A binder to this site on the iron donor protein CyaY must cover a β-sheet face where acidic side chains and a lysine lie close to small hydrophobic and aromatic groups. The starting binder is a 126-residue nanobody, numbered sequentially along its chain. All structures and binding outcomes here are computed predictions, not measurements.

Target sequence: MDDKQFFIIIRKTFSALEHCIDQWNIKHDLVIDINTEANVFEIEFENLKKIILNSQPPMHELWMASELGAYHFSYDLEKNVWEDTRGNGSFEDIFFRDSIRLSGIDFVIESLNIY

Starting nanobody: QVQLVESGGGLVQAGGSLRLSCAASGRTLDSYTMGWFRQAPGKEREIVGAIRWSDGSTYYADSVRGRVTISRDYAQNTVYLQMNSLKPEDTAVYYCAAGVVGDEDGAADPGFYAYWGQGTQVTVSS

Predicted starting complex, target first:
């Protein structure tokens, strides 16, 4: 994966997350806050707990951090999925699990469709 | 977005003291951990210490052996690094960073910090 592919996949990932959070706000009648920069996607739930996603261009990785833990994901071009580099699962699975744990809300889960 | 600006670096003699400041703007620092990192020429960036903004709890790397103190000023939205008994080995660029970390091990990992300042040079002469 070259740098251009990495940037495109990160942009698609952040765009998919914006859509996901917007749908959660609509479906659950919430005001989840998003702050986005070129390399940073920050989510703040109504209870003020946060998830921060940080792109790491030198490694071609997506990093996720919250009070529950931190993860490094690499993108599998064949499967079109971010996978934890330490084998703990996909970004999508961990993101949904931790969003529910942090917020206490049983979010409606739909695929992010990053591709 | 969070913007971080370090200041207070400079030239100091061994045995001396220096206070670095990190001014934050753009967002409130609630729920962030603020970290001080340093990078000497040819070395990897390493933790100096961190402070949780909400409760003021601190973490310090063993390499600074009780010679540093991190504090915060709510009114100025500023984090300080007080360094005492400075050694030539403390010569580095010092960076302020902000992130969300769950434990002490995460506080030491620069990869869990999303926002970084430009750095301020500290040079300790023998």
């Amino acid at each position: 994966m070259d740098d251009k592919q990495f940037f495109i996949i990160i942009r698609k990932t952040f765009s998919a997350l914006e859509h996901c959070i917007d749908q959660w706000n609509i479906k659950h009648d919430l005001v989840i806050d998003i702050n986005t920069e070129a390399n940073v996607f920050e989510i703040e739930f109504e209870n003020l707990k946060k998830i921060i996603l940080n792109s790491q261009p030198p490694m071609h990785e997506l990093w996720m951090a919250s009070e529950l833990g931190a993860y490094h994901f690499s993108y599998d071009l064949e499967k079109n999925v971010w996978e934890d580099t330490r084998g703990n699962g996909s970004f999508e699975d961990i993101f949904f699990r931790d969003s529910i744990r942090l917020s206490g809300i049983d979010f409606v889960i739909e695929s992010l469709n990053i591709y | 977005q969070v913007q971080l600006v370090e200041s207070g670096g400079g030239l100091v003699q061994a045995g001396g003291s220096l206070r670095l400041s990190c001014a934050a703007s753009g967002r409130t620092l609630d729920s962030y951990t603020m970290g001080w990192f340093r990078q000497a020429p040819g070395k990897e960036r390493e933790i100096v210490g961190a402070i949780r903004w909400s409760d003021g709890s601190t973490y310090y790397a063993d390499s600074v052996r009780g010679r540093v103190t991190i504090s915060r000023d709510y009114a100025q939205n500023t984090v300080y690094l007080q360094m005492n008994s400075l050694k030539p080995e403390d010569t580095a660029v010092y960076y302020c960073a902000a992130g969300v970390v769950g434990d002490e091990d995460g506080a030491a990992d620069p990869g869990f910090y999303a926002y970084w300042g430009q750095g301020t040079q500290v040079t300790v002469s023998s």

Mutations are always in the nanobody, and their contact partners belong to CyaY. Each mutant is compared with the current lead, initially the starting design.

The G102S mutant is predicted to bind about as well as the current lead. In CDR3, Gly102 only grazes the target's Ser66 and Glu67, whereas serine rests against Gly69. The added contact brings no evident benefit, and glycine stays.

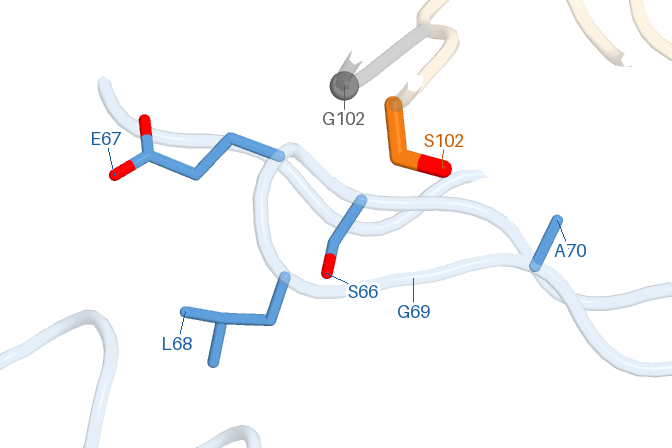
G102S beside target Ser66, Glu67 and Gly69, with the old side chain gray, the new one orange and target residues blue. In every panel, a dashed line is a polar contact in that particular model; the text goes by what most predictions agree on, which may be fewer bonds.

V100N is probably a worse binder, according to the model. Val100 of CDR3 nestles against the target's Lys50, Ile52 and Ser66, while the mutant has no reliable placement. A polar amide presumably fits poorly against isoleucine and the lysine's aliphatic stem.

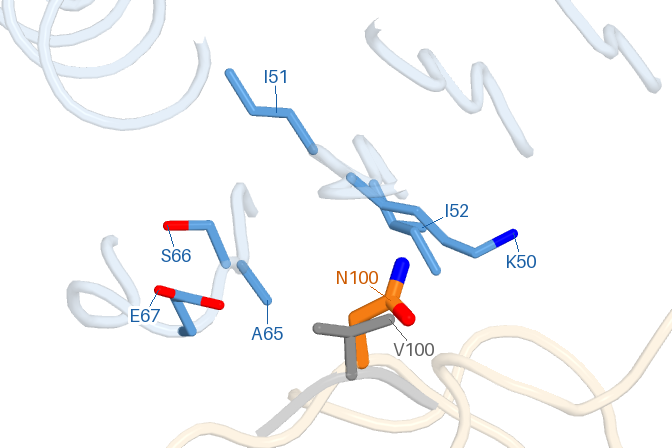
V100N laid onto the earlier pose, near target Lys50, Ile52 and Ser66.

For binding to CyaY, Y32Q is predicted to be detrimental. Tyr32 of CDR1 hydrogen-bonds to target Glu42 and lies against both it and Lys50. The mutant's pose is uncertain, but glutamine likely cannot replace the ring's reach and flat surface.

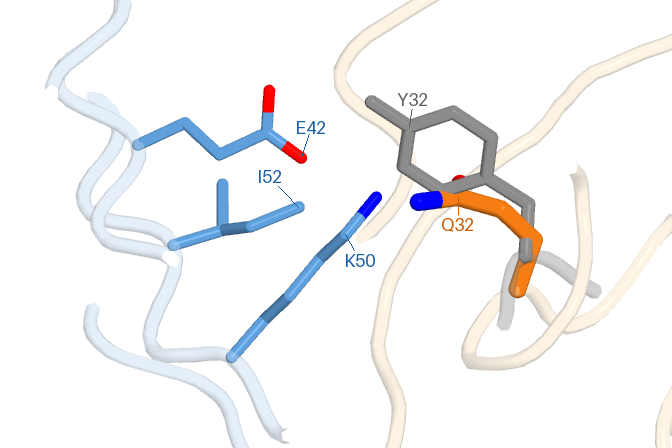
Y32Q with target Glu42, Lys50 and Ile52.

With R27H/G102D/G111F, recognition is expected to deteriorate. Arg27 of CDR1 forms salt bridges with target Asp33 and Glu42, while both CDR3 glycines make only glancing contact. No dependable complex emerges, and the loss cannot be assigned to any one mutation.

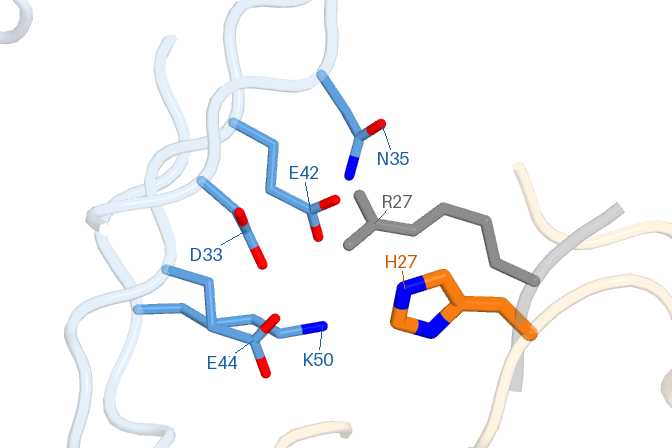
R27H among target Asp33, Glu42 and Lys50.

R27Q seems to leave predicted affinity intact. Glutamine exchanges the salt bridges for hydrogen bonds to Glu42 and Lys50, and removes a positive charge from beside that lysine. These effects may cancel, and the current lead is unchanged.

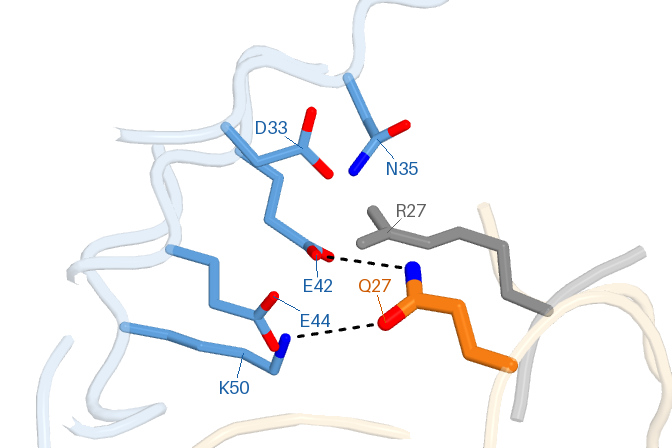
R27Q with target Asp33, Glu42 and Lys50.

The R27E mutant is predicted to bind better and becomes the current lead. Glutamate forms a salt bridge with Lys50, although it sits near the like charges of Glu42 and Glu44. The binder's Tyr32 shifts its hydrogen bond from Glu42 to Lys50, and Val100 gains contact with Ala65 and a backbone hydrogen bond with Glu67. The benefit may come from this resettling as much as from the charge reversal.

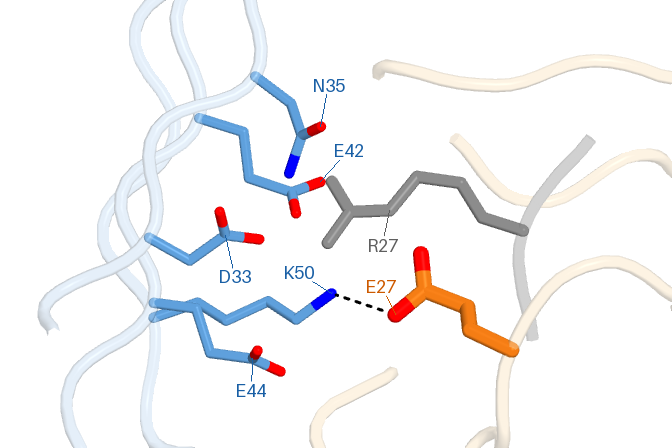
R27E with target Glu42, Glu44 and Lys50.

S31Y/V101L/A114N is probably a far worse binder, the model indicates. In the current lead, Ser31 of CDR1 lies against Lys50, while in CDR3 Val101 skims Ala65 and Ser66 and Ala114 meets Val40 and Ile52. All three side chains grow, so crowding is plausible, but the mutant cannot be placed with confidence and the cause is unresolved.

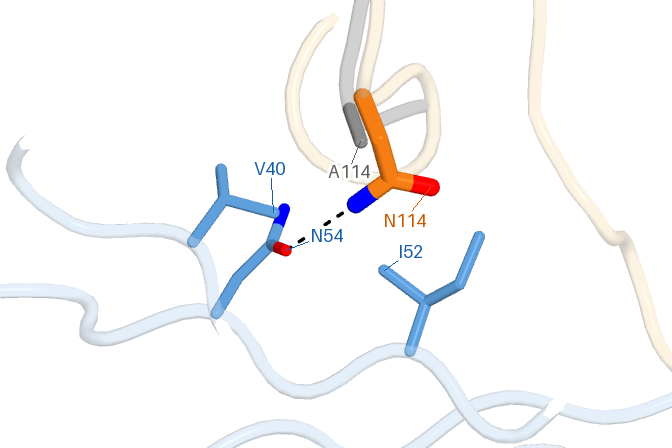
A114N with target Val40, Ile52 and Asn54.

For predicted binding, V101I is detrimental. Isoleucine, like valine, only brushes Ser66, and the binder's Phe112 loses contact with Ala65. The extra carbon may disturb CDR3 without adding useful surface.

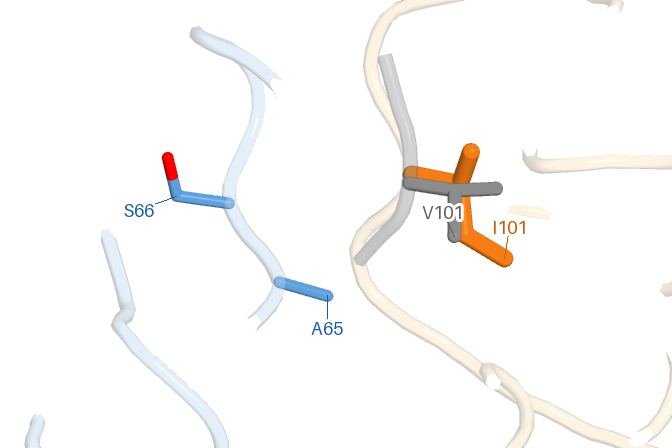
V101I beside target Ala65 and Ser66.

Should V100F be made, recognition is expected to deteriorate sharply. Valine fits among Lys50, Ile52, Ala65 and Ser66, whereas the phenylalanine mutant yields no trustworthy pose. Together with V100N, this suggests that the position needs a side chain both nonpolar and compact.

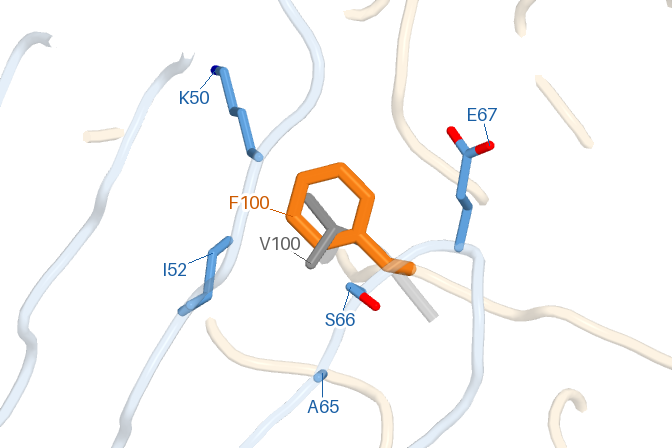
V100F among target Lys50, Ile52, Ala65 and Ser66.

T28D/D30S/G111S seems to enhance predicted affinity, and all three mutations are carried forward. CDR1 positions 28 and 30 make no persistent target contact before or after. Gly111 hydrogen-bonds through its backbone to Asn54 and Gln56, while Ser111 instead lies against His72 and hydrogen-bonds to it. The binder's Tyr32 also regains its bond to Glu42, and Val100 loses its bond to Glu67. This mutant alone cannot apportion the credit.

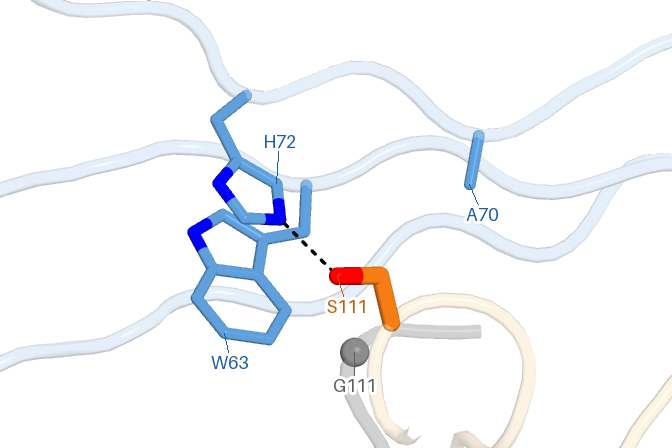
G111S near target Trp63, Ala70 and His72, with the old binder laid onto the new pose.

The Y32W/S111F/Y115I mutant is predicted to bind far worse, and its pose is unreliable. It removes the hydroxyls of Tyr32, bonded to Glu42 and Lys50, of Ser111, bonded to His72, and of Tyr115 in CDR3, bonded to Glu42. Any of these losses, or the altered shapes, could be responsible.

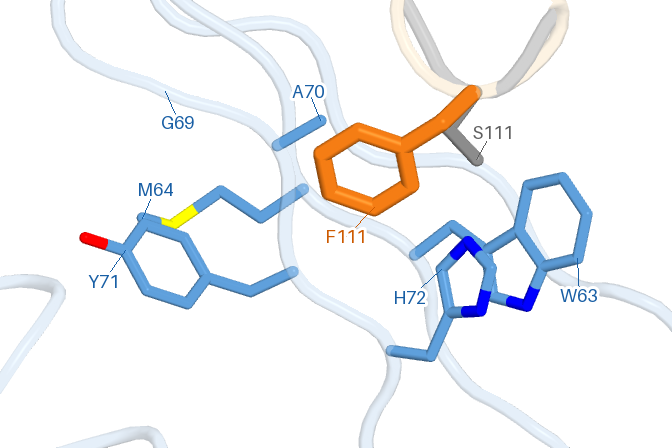
S111F laid onto the earlier pose, near target Trp63, Ala70 and His72.

S31G is probably a worse binder in the model. Serine touches Lys50, whereas glycine keeps no lasting contact with the target. Even this small side chain appears to contribute.

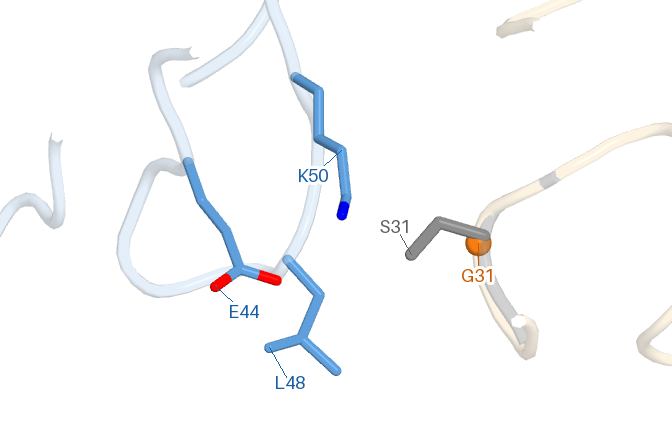
S31G near target Glu44, Leu48 and Lys50.

For binding, S31D/Y32W/F112Y is predicted to be strongly detrimental. It alters both CDR1 residues that meet Lys50 and adds a hydroxyl to Phe112, whose ring covers Gly69 and Ala70. With no credible pose, the effects cannot be separated.

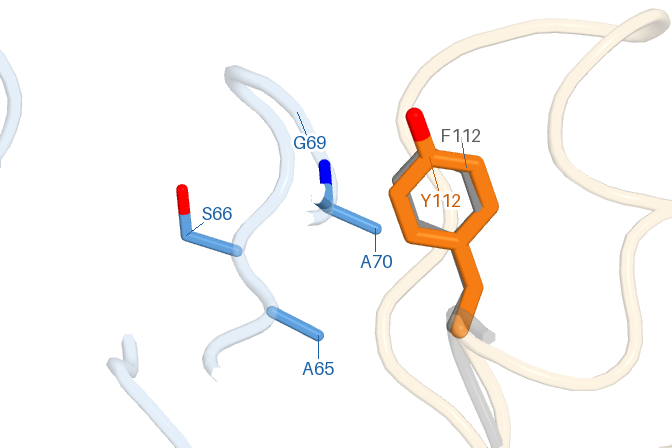
F112Y laid onto the earlier pose, near target Gly69 and Ala70.

With S31Y alone, recognition is expected to deteriorate greatly. The model finds no settled complex, perhaps because a ring cannot fit where serine meets Lys50. This mutation could account for the earlier S31Y/V101L/A114N result, though it does not clear the other two.

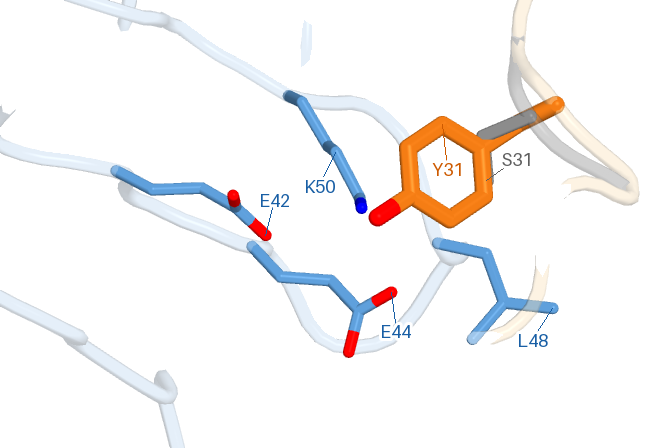
S31Y laid onto the earlier pose, near target Glu42, Glu44 and Lys50.

E27R seems to enhance predicted affinity, giving a new current lead. The restored arginine gives up glutamate's salt bridge with Lys50, but pairs with Glu42 and rests against Asn35. The binder's Tyr32 gains packing with Glu42 and Ala114 with Asn54, while Gln1 leaves Asn35 and Val40. Because the opposite swap was favored earlier, the preferred charge appears to depend on the rest of the binder, which now carries T28D/D30S/G111S.

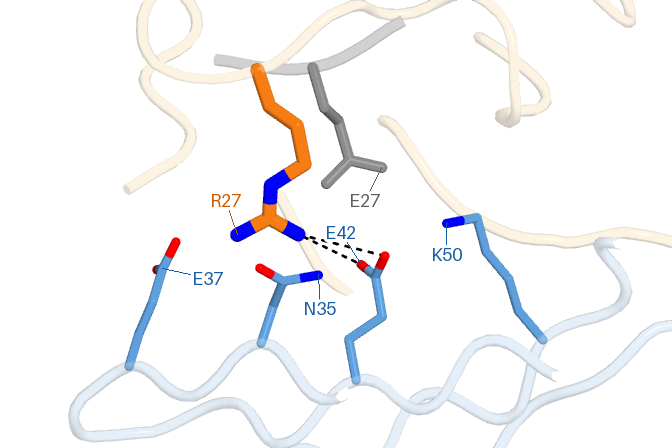
E27R with target Asn35, Glu42 and Lys50.

The Y115V mutant is predicted to bind far worse. Tyr115 lies against Val40 and hydrogen-bonds to Glu42, whereas valine meets Glu67 in a different binding pose. The tyrosine probably helps fix the nanobody's orientation.

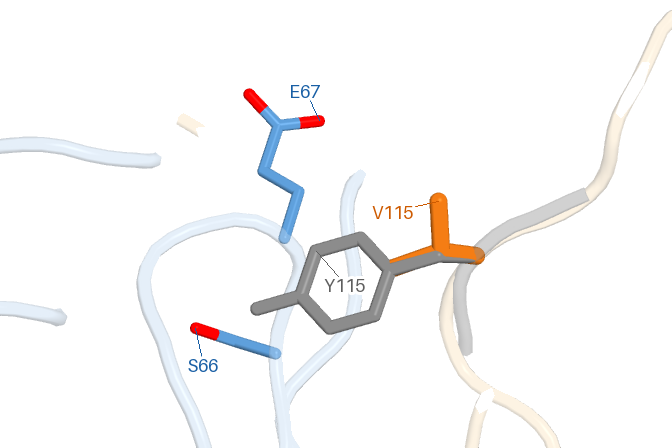
Y115V near target Ser66 and Glu67, with the old binder laid onto the new pose.

S111G is probably a far worse binder, by prediction. Serine's packing against Trp63 and His72 and its hydrogen bond to His72 give way to backbone bonds with Asn54 and Gln56, and CDR1 contacts rearrange. This reversion isolates Ser111 as important in the current lead and suggests that it contributed to the earlier triple mutant's gain.

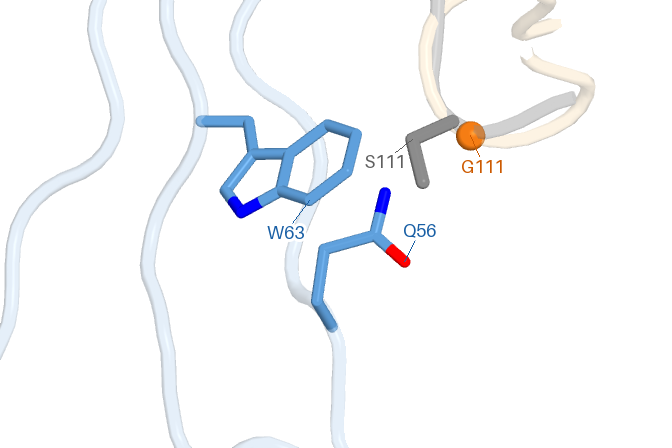
S111G near target Gln56 and Trp63, with the old binder laid onto the new pose.

The best design overall is the starting nanobody with T28D/D30S/G111S, position 27 having returned to arginine. Its interface is modelled with confidence, and it is predicted to bind far better than the start.

Final nanobody: QVQLVESGGGLVQAGGSLRLSCAASGRDLSSYTMGWFRQAPGKEREIVGAIRWSDGSTYYADSVRGRVTISRDYAQNTVYLQMNSLKPEDTAVYYCAAGVVGDEDGAADPSFYAYWGQGTQVTVSS

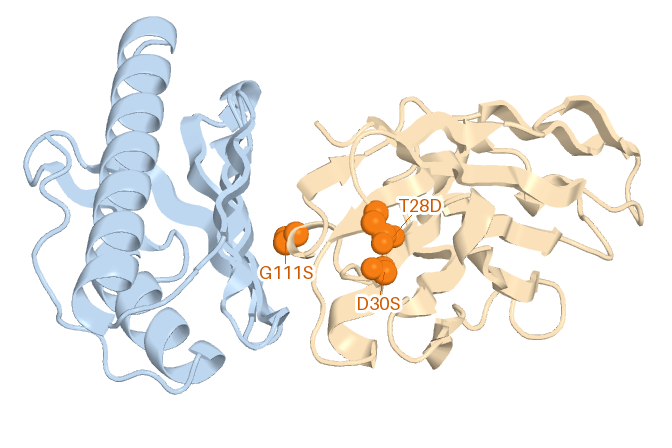
The final complex, with the target pale blue, the binder pale orange and side chains that differ from the start as orange spheres.

The predictions favor a binder that combines compact packing with well-placed hydroxyls. Tyrosines at binder positions 32 and 115 both hydrogen-bond to the target's Glu42 while covering neighboring nonpolar surface. Position 100 suits a small hydrophobic residue against Lys50, Ile52, Ala65 and Ser66, and serines suit position 31, beside Lys50, and position 111, beside Trp63 and His72. Phe112 and Ala114 complete the modelled packing, although neither was varied alone. Position 27 accepts either charge, with arginine paired to Glu42 preferred in the final context. The predictions disfavor aromatic bulk at 31 or 100, an amide at 100, enlargement of Val101, smaller replacements for either tyrosine, and reducing either serine to glycine.